Student: The target is a bacterial GmrSD restriction endonuclease domain-containing protein, with this sequence: MKRDNDRQTAIILSIETTFEIEHIYARNRNEKENSLTDARNVESLGNKALLEKRINIRASDYRFTDKKKYYEGFTNSKGQIKEGTGVVELLDLTATSADFTENDIIDRYKKMIDR

The starting design is a 72-residue minibinder: MKKMTPKQFIDAALKMLIYVLTTDFSKEEKEEIIRLFLDFIKNNKPNFSEEDKKEVEEIEAFLERMLEFLNQ

A model of the two together, with the target as the first chain:
């Protein structure tokens, strides 16, 4: 028991310290656009991903089309390289989707649950 | 573990759930992690307020359903 818990504890602490819960469809996007037919979808697992805290701070309020560069990484106007996420699934989303909307939340939830 | 407040624990639990759901783990790896995390929930839940227990129990129920799907 103690040794099994040591591995999980290390995983939990690493995740808790490294990542935040990213709302792919930002909470404030619905407040500004009033575009979700069911506002509870903003808190669906289909709308949530892990994202490095360093990126989440910069990207959290932006629309998905604007978030893409923060996920992918970019060079800012001062020539500084801002590294993107290591979260492969978010990179896959940026590569395959122009936007992320309520139907995408619903579809992603089904995919995550394998339904 | 002793420093983790109920809110920190619930936040970590949700992060862990998302991690398992979005990472390319094998079926066996997912099951192992879920079972260990359910053990953590059960061991820590008696110390929570009734409101925090309800939040943790929702996560716990979801993890138990995931184990059910993985074993089908």
């Amino acid at each position: 028991m103690k040794r099994d818990n040591d591995r999980q504890t290390a995983i939990i602490l690493s995740i808790e310290t490294t990542f935040e819960i990213e709302h792919i469809y930002a909470r404030n996007r619905n407040e500004k656009e009033n575009s979700l037919t069911d506002a509870r979808n903003v808190e669906s697992l289909g709308n949530k991903a892990l994202l490095e805290k360093r990126i989440n701070i910069r990207a959290s309020d932006y629309r998905f089309t604007d978030k893409k560069k923060y996920y992918e990484g970019f060079t800012n106007s001062k020539g500084q390289i801002k590294e993107g996420t290591g979260v492969v699934e978010l990179l896959d989303l940026t590569a395959t989707s122009a936007d992320f909307t309520e139907n995408d939340i619903i579809d992603r939830y089904k995919k995550m649950i394998d339904r | 573990m002793k420093k983790m407040t109920p809110k920190q624990f619930i936040d970590a639990a949700l992060k862990m759930l998302i991690y398992v759901l979005t990472t390319d783990f094998s079926k066996e790896e997912k099951e192992e992690i879920i079972r260990l995390f359910l053990d953590f929930i059960k061991n820590n839940k008696p110390n929570f307020s009734e409101e925090d227990k309800k939040e943790v129990e929702e996560i716990e129920a979801f993890l138990e359903r995931m184990l059910e799907f993985l074993n089908q």

What does the site look like?

Tutor: Every structure and binding outcome here is a computed prediction, with no experimental measurement behind it. The target offers a hydrophobic surface, including Ile12, Ile15, Ile21, Leu45, Leu50 and Met112, alongside charged Glu16, Lys48 and Arg115. The binder's first helix makes most of the contacts. Its second lies against target Gln8 and Ile12, and its third reaches target Leu45, Ile113 and Arg115.

Student: That design is our first reference. How would the binder swaps M4L, L17R, I33K and L36E change engagement?

Tutor: Predicted engagement is about unchanged. In the second helix, Glu36 only grazes target Gln8, where leucine rested, and Lys33 finds no steady partner. Arg17 keeps leucine's contact with target Leu45, while Leu4, in a loop, gains target Leu13. Gains and losses may cancel.

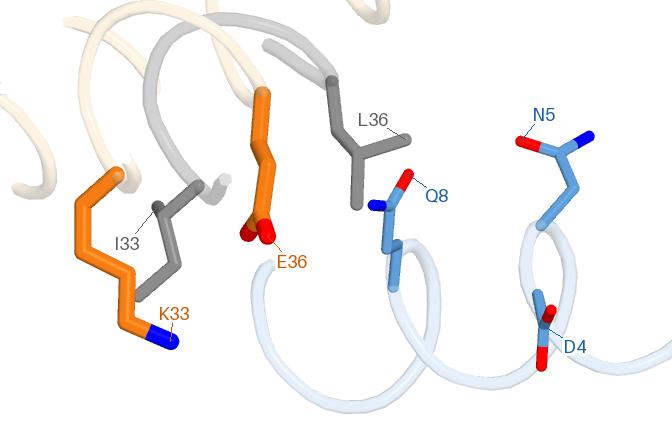
L36E and I33K near target Asp4, Asn5 and Gln8, with old side chains gray, new ones orange and target residues blue. These views use one predicted model apiece and draw its polar contacts as dashes; the text goes by what most predictions agree on, which may be fewer bonds.

Student: Do K15G, T22H, F40M and F69W compromise binding?

Tutor: Yes, predicted binding is far worse, and the binder cannot be placed reliably. In the reference, Lys15 hydrogen-bonds to the backbone of target Glu16 and Phe19, and Phe40 covers target Ile12. Glycine has no side chain to make those bonds and can destabilize a helix, but any of the swaps could contribute.

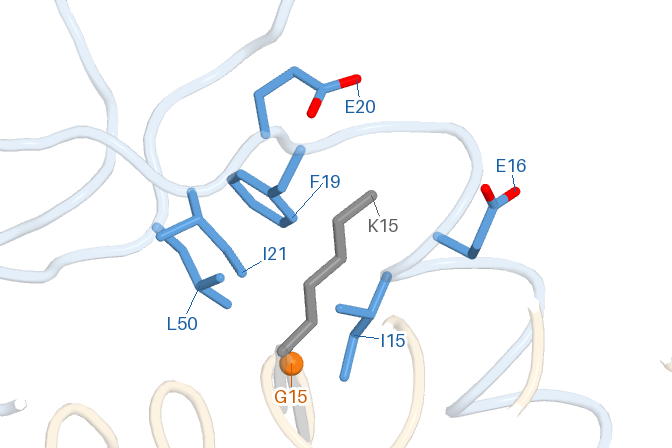
K15G laid onto the earlier pose, among target Ile15, Glu16, Phe19, Glu20, Ile21 and Leu50.

Student: Would a variant with K15F, L17R, E32D and F40L lose grip?

Tutor: No, its modelled grip stays about the same, though in a different pose. Phe15 gives up lysine's hydrogen bonds and meets target Thr18, Arg17 leaves target Leu45, and Leu40 leaves target Ile12. Asp32 gains a salt bridge with target Lys48, which may compensate.

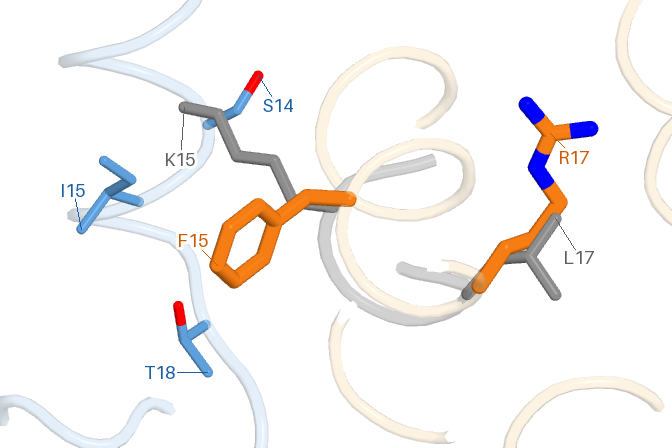
K15F and L17R near target Ser14, Ile15 and Thr18, with the old binder laid onto the new pose.

Student: Do L21V, E32Q, F37Y and D39V reduce binding?

Tutor: No, predicted binding holds. Val21 still meets target Met112 and adds a backbone hydrogen bond to target Arg115, while Tyr37 keeps a ring against target Ile12. Gln32 and Val39 make little or no contact, so the main packing survives.

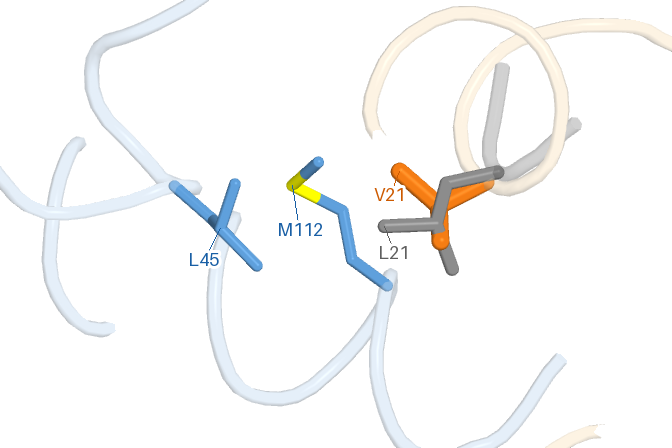
L21V beside target Leu45 and Met112.

Student: How would F69Y alone change engagement?

Tutor: It leaves computed engagement much the same. Phe69, in the third helix, lies against target Arg115, whereas tyrosine makes no lasting contact. That interaction therefore seems dispensable.

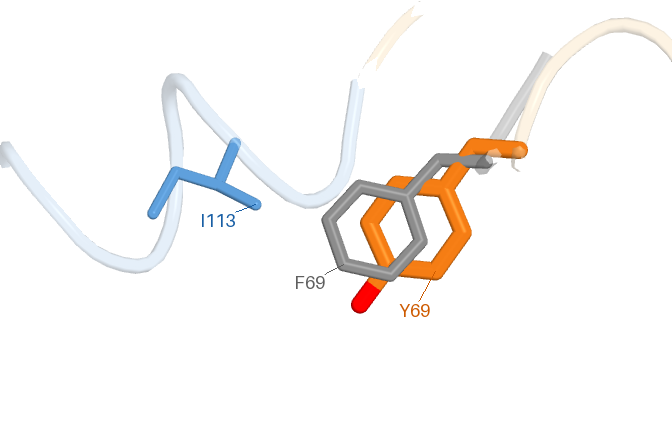
F69Y near target Ile113, with the old binder laid onto the new pose.

Student: Does Y19F compromise binding relative to the reference?

Tutor: No, it is predicted to match it. Either ring reaches from the first helix to target Ile15 and Leu50, suggesting that the hydroxyl adds little on this nonpolar patch.

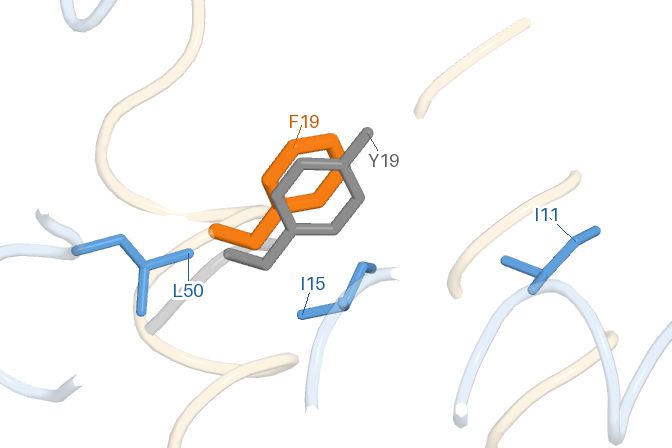
Y19F beside target Ile11, Ile15 and Leu50.

Student: If the K30E variant were made, would it lose grip?

Tutor: No, its predicted grip tightens greatly, and it becomes the reference. Lys30, in the second helix, has no steady partner, but glutamate forms a salt bridge with target Arg115. Reversing the charge plausibly turns repulsion into attraction. Packing grows elsewhere too: binder Ala12, Met16 and Phe37 gain target Glu16, Ile12 and Ile15, respectively.

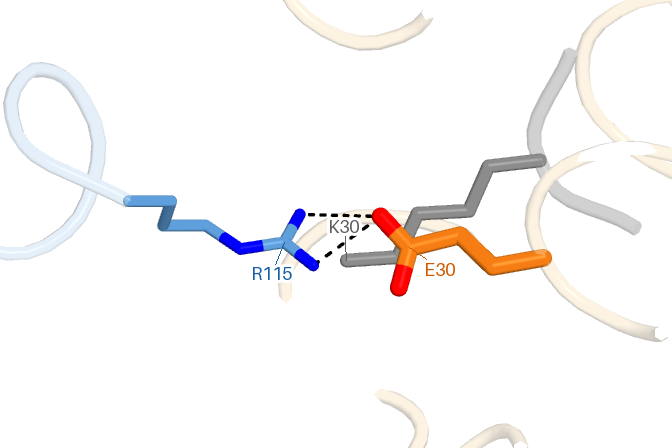
K30E beside target Arg115.

Student: Starting from there, do A12G, E30Y, E32Q and M66F reduce binding?

Tutor: Yes, predicted binding falls sharply, and no dependable pose emerges. This step removes the charges that pair binder Glu30 with target Arg115 and binder Glu32 with target Arg7. That is a likely cost, though glycine in the first helix or a ring at binder position 66 could also hurt.

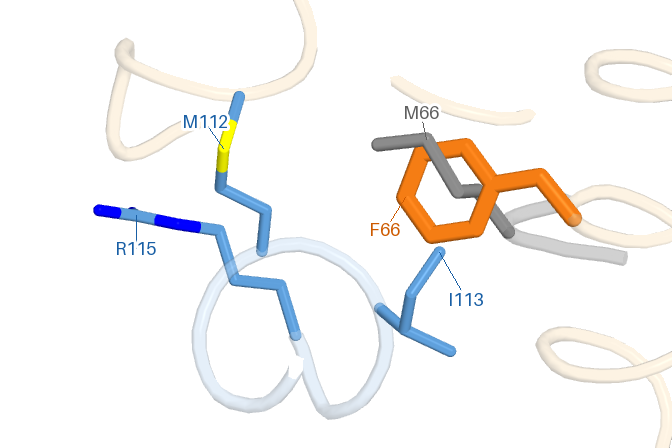
M66F near target Met112, Ile113 and Arg115.

Student: How would M1I, A12R, I18W and Y19V change engagement?

Tutor: They greatly weaken modelled engagement, and the pose shifts. Ile18 fits against target Ile21, Lys48, Ala49 and Leu50; the larger tryptophan loses Ile21 and spreads to target Leu45 and Met112. Val19 no longer reaches target Leu50. Arg12 gains a salt bridge with target Glu16, apparently too little to offset the altered fit.

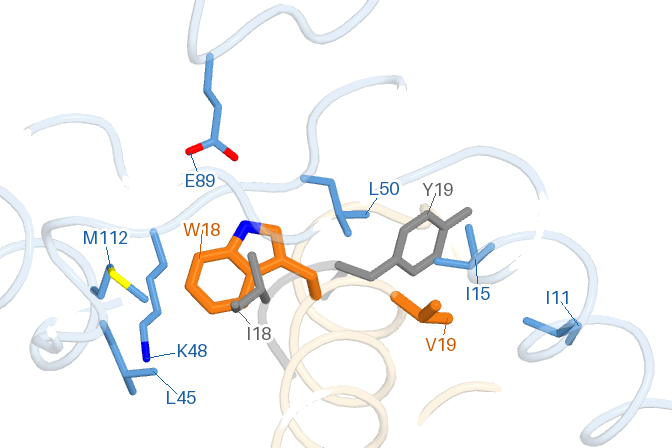
I18W and Y19V among target Ile11, Ile15, Leu45, Lys48, Leu50 and Met112.

Student: Does M16L compromise binding?

Tutor: Yes, severely, according to the prediction. Met16, in the first helix, reaches target Ile12, whereas leucine merely brushes target Ile15. Binder Phe37 also loses target Ile15. Both side chains are hydrophobic, so methionine's longer, flexible, unbranched shape is probably what suits this spot.

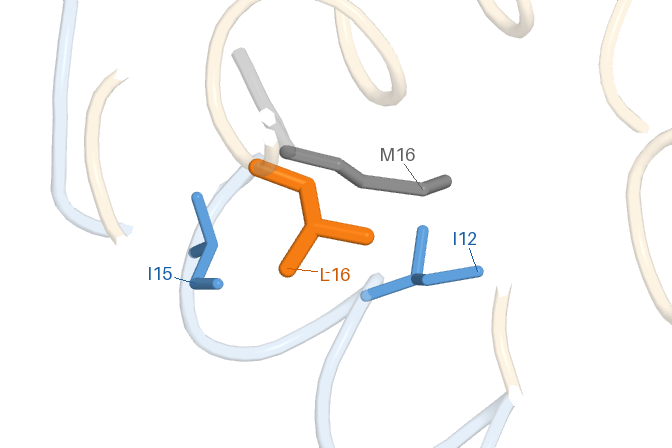
M16L beside target Ile12 and Ile15.

Student: Would L17Y, I18W, Y19I and T22W loosen the grip?

Tutor: Yes, the expected grip is far looser, and the binder's placement is uncertain. Leu17, Ile18 and Tyr19 normally cover target Leu45, Ile21 and Ile15, respectively. New bulky rings along this helix may crowd the interface, but there are no reliable contacts to confirm it.

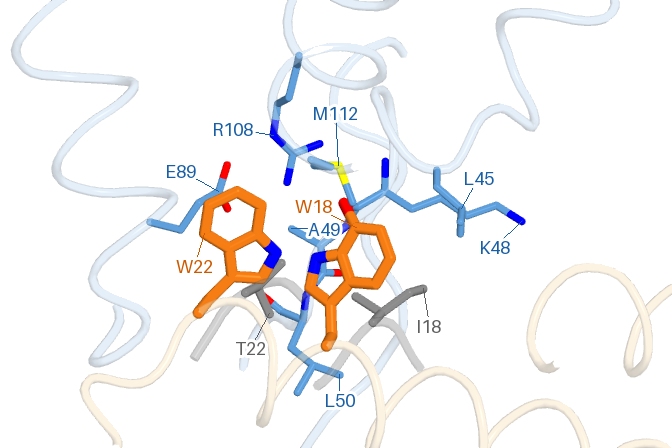
I18W and T22W near target Leu45, Lys48, Leu50, Glu89, Arg108 and Met112.

Student: Does L36I reduce binding?

Tutor: No, computed binding holds. Isoleucine stays against target Gln8, although it loses leucine's backbone hydrogen bond there and its contact with target Ile12. This second-helix position seems tolerant.

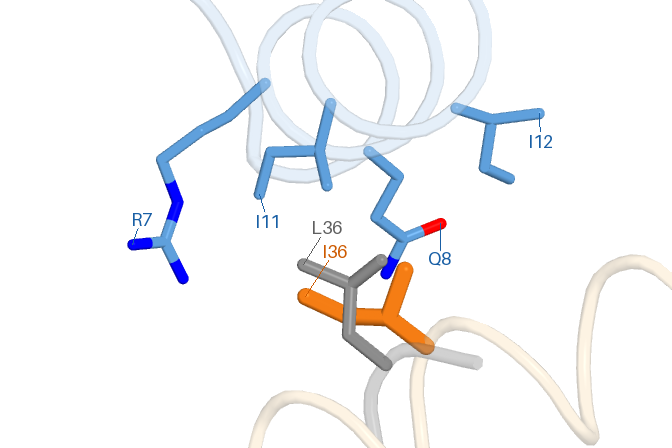
L36I near target Arg7, Gln8, Ile11 and Ile12.

Student: How would F62T change engagement?

Tutor: Predicted engagement stays about level. Phe62, in the third helix, rests on target Leu45 and Ile113, and the small, polar threonine holds neither. Even a convincing hydrophobic contact can apparently contribute little.

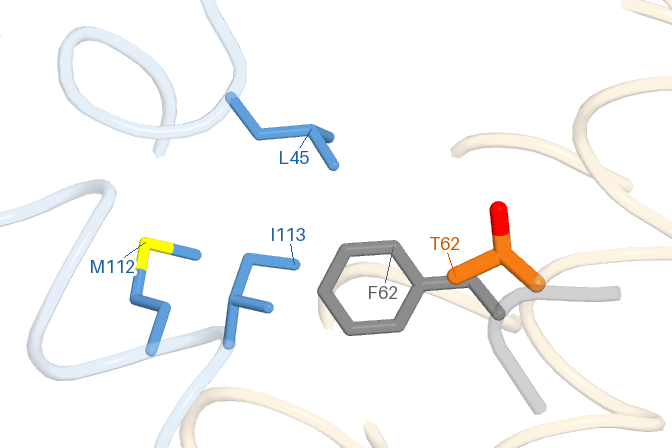
F62T near target Leu45, Met112 and Ile113.

Student: Does M66Y, on the same helix, compromise binding?

Tutor: Yes, the predicted loss is large. Methionine only skims target Arg115, and tyrosine skims that and target Ile113, so local contacts explain little. Elsewhere, binder Lys15 loses a salt bridge with target Glu16, and binder Phe37 leaves target Ile15. The ring may disturb how the helices sit.

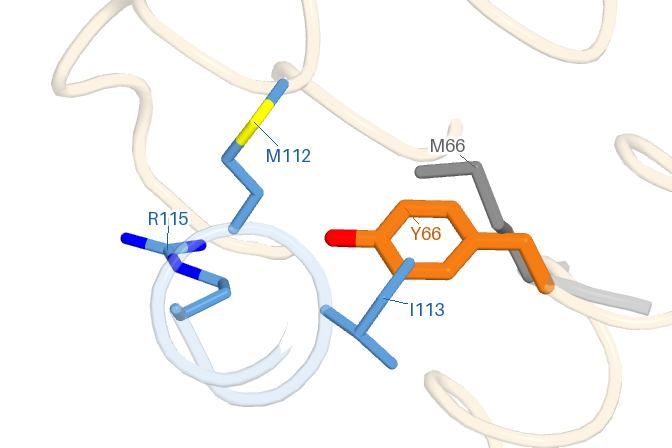
M66Y near target Met112, Ile113 and Arg115, with the old binder laid onto the new pose.

Student: Would the L14G variant lose grip?

Tutor: Yes, its modelled grip loosens. Leu14, in the first helix, leans on target Ile21, which glycine can hardly reach. Lost packing and a more flexible helix are both plausible causes.

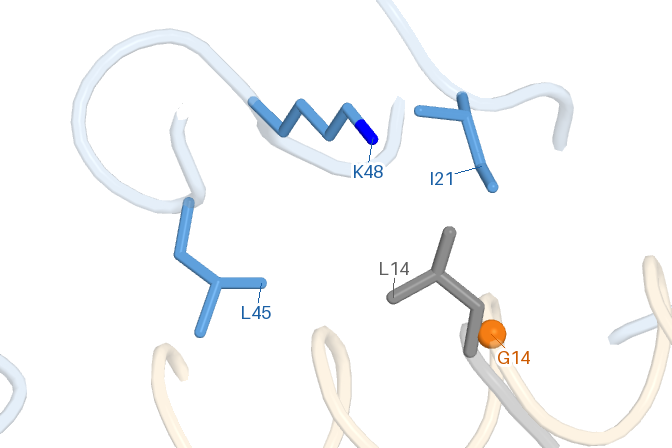
L14G near target Ile21, Leu45 and Lys48.

Student: Do A12V, L14I, F37N and F40M reduce binding?

Tutor: Yes, predicted binding drops steeply. Val12 and Ile14 retain the contacts with target Glu16 and Ile21. In the second helix, however, Asn37 loses target Ile12 and Ile15, and Met40 only grazes that Ile12. Removing both rings from this hydrophobic patch is the likeliest cause, though this step isolates neither.

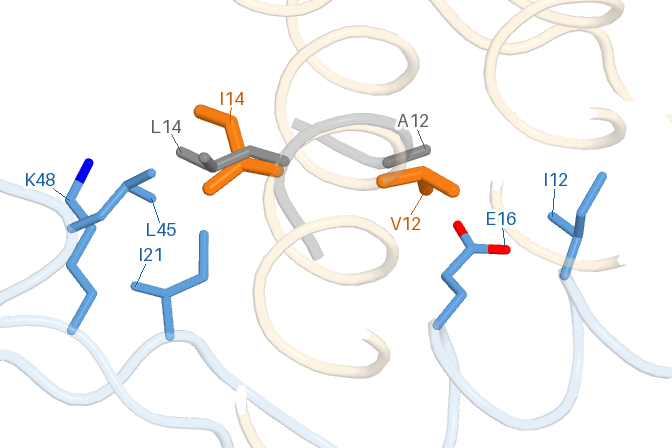
L14I and A12V near target Ile12, Glu16, Ile21, Leu45 and Lys48.

Student: How would Q8E, A12L, L14E and L36I change engagement?

Tutor: They strengthen predicted engagement, and all four join K30E in the reference. Glu14 keeps leucine's contact with target Ile21 and adds a salt bridge to target Lys48, so its carbon stem and charged tip each find a partner. Leu12 stays on target Glu16, Ile36 stays on target Gln8 and Ile12, and Glu8 has no steady contact. The bridge is an appealing explanation, but the gain belongs to the set.

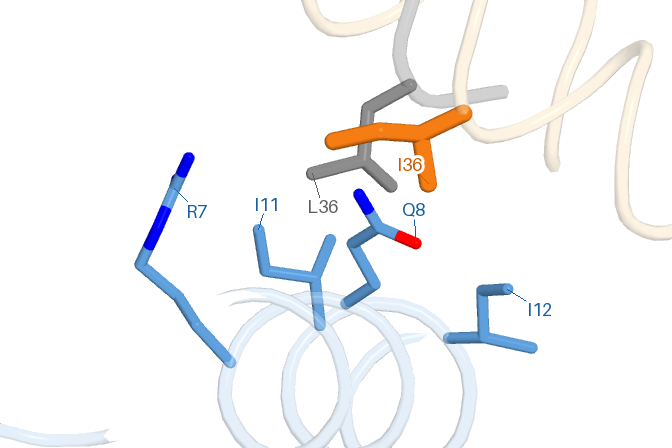
L36I beside target Arg7, Gln8, Ile11 and Ile12.

Student: Do E14D, L17F, E30R and F40V compromise binding relative to that reference?

Tutor: Yes, computed binding is far worse. The shorter Asp14 loses the bridge to target Lys48, and Arg30 replaces the bridge to target Arg115 with a like charge. Phe17 keeps target Leu45, but Val40 leaves target Ile12, and binder Glu32 parts from target Arg7. Several losses probably add up.

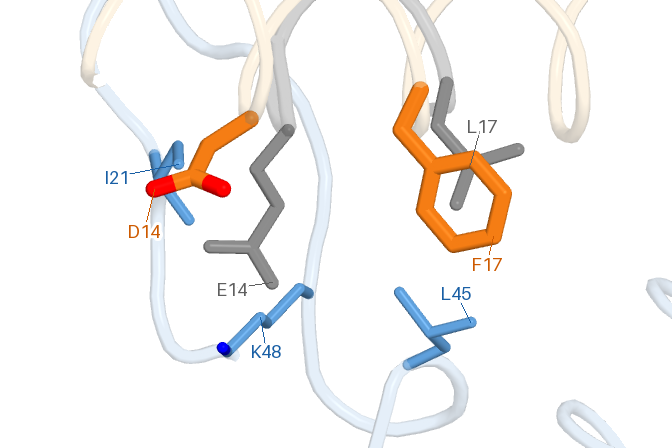
E14D and L17F near target Ile21, Leu45 and Lys48.

Student: Would a variant with E14D, L17H, T22L and F62M lose grip?

Tutor: Yes, its predicted grip loosens greatly. Asp14 again misses target Lys48, His17 puts a more polar group against target Leu45, and Met62 loses that leucine. Leu22 settles against target Ala49, Glu89 and Met112, where threonine made scant contact, yet this does not rescue the design. No single swap can be blamed.

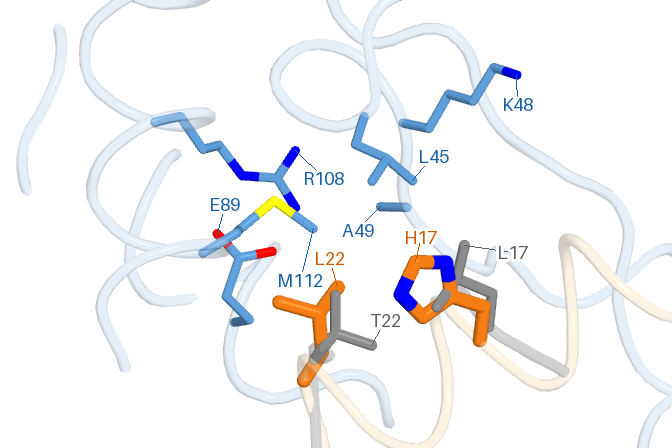
T22L and L17H near target Leu45, Lys48, Ala49, Glu89, Arg108 and Met112.

Student: Which design comes out best overall?

Tutor: The one carrying Q8E, A12L, L14E, K30E and L36I, which is predicted to bind far better than the start, with a confidently modelled interface. Its sequence is: MKKMTPKEFIDLAEKMLIYVLTTDFSKEEEEEIIRIFLDFIKNNKPNFSEEDKKEVEEIEAFLERMLEFLNQ

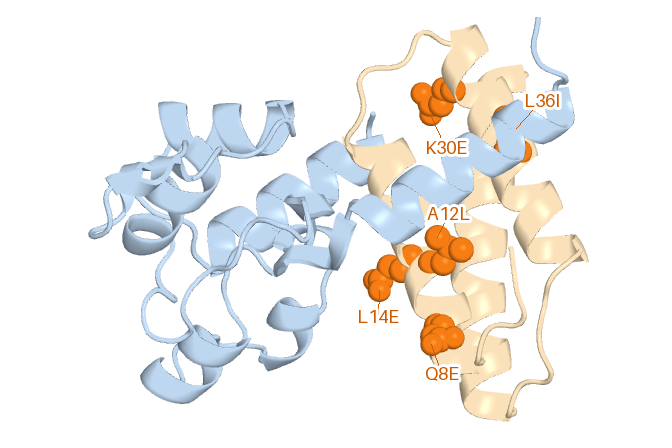
The final complex, with the target pale blue, the binder pale orange and side chains that differ from the start as orange spheres.

Student: So what does this target want from a binder?

Tutor: The predictions favor a closely fitted hydrophobic center flanked by acidic side chains. On the binder's first helix, that means flexible Met16 against target Ile12, Ile18 against target Ile21 and Leu50, and either tyrosine or phenylalanine at position 19. On the second, Phe37 and Phe40 cover the patch around target Ile12, though the case for them, as for Ile18, rests on combined swaps.

Around that center, binder glutamates at 30, 14 and 32 pair with target Arg115, Lys48 and Arg7, respectively. Only Glu30 shows its benefit in a single swap. At 14, glutamate appears to supply reach that aspartate lacks. Binder positions 36, 62 and 69 tolerate the single swaps tried.

The predictions disfavor leucine at binder position 16, tyrosine at 66 and glycine at 14. They also disfavor combinations that put tryptophan at 18, strip both rings from 37 and 40, or remove the negative charge at 30.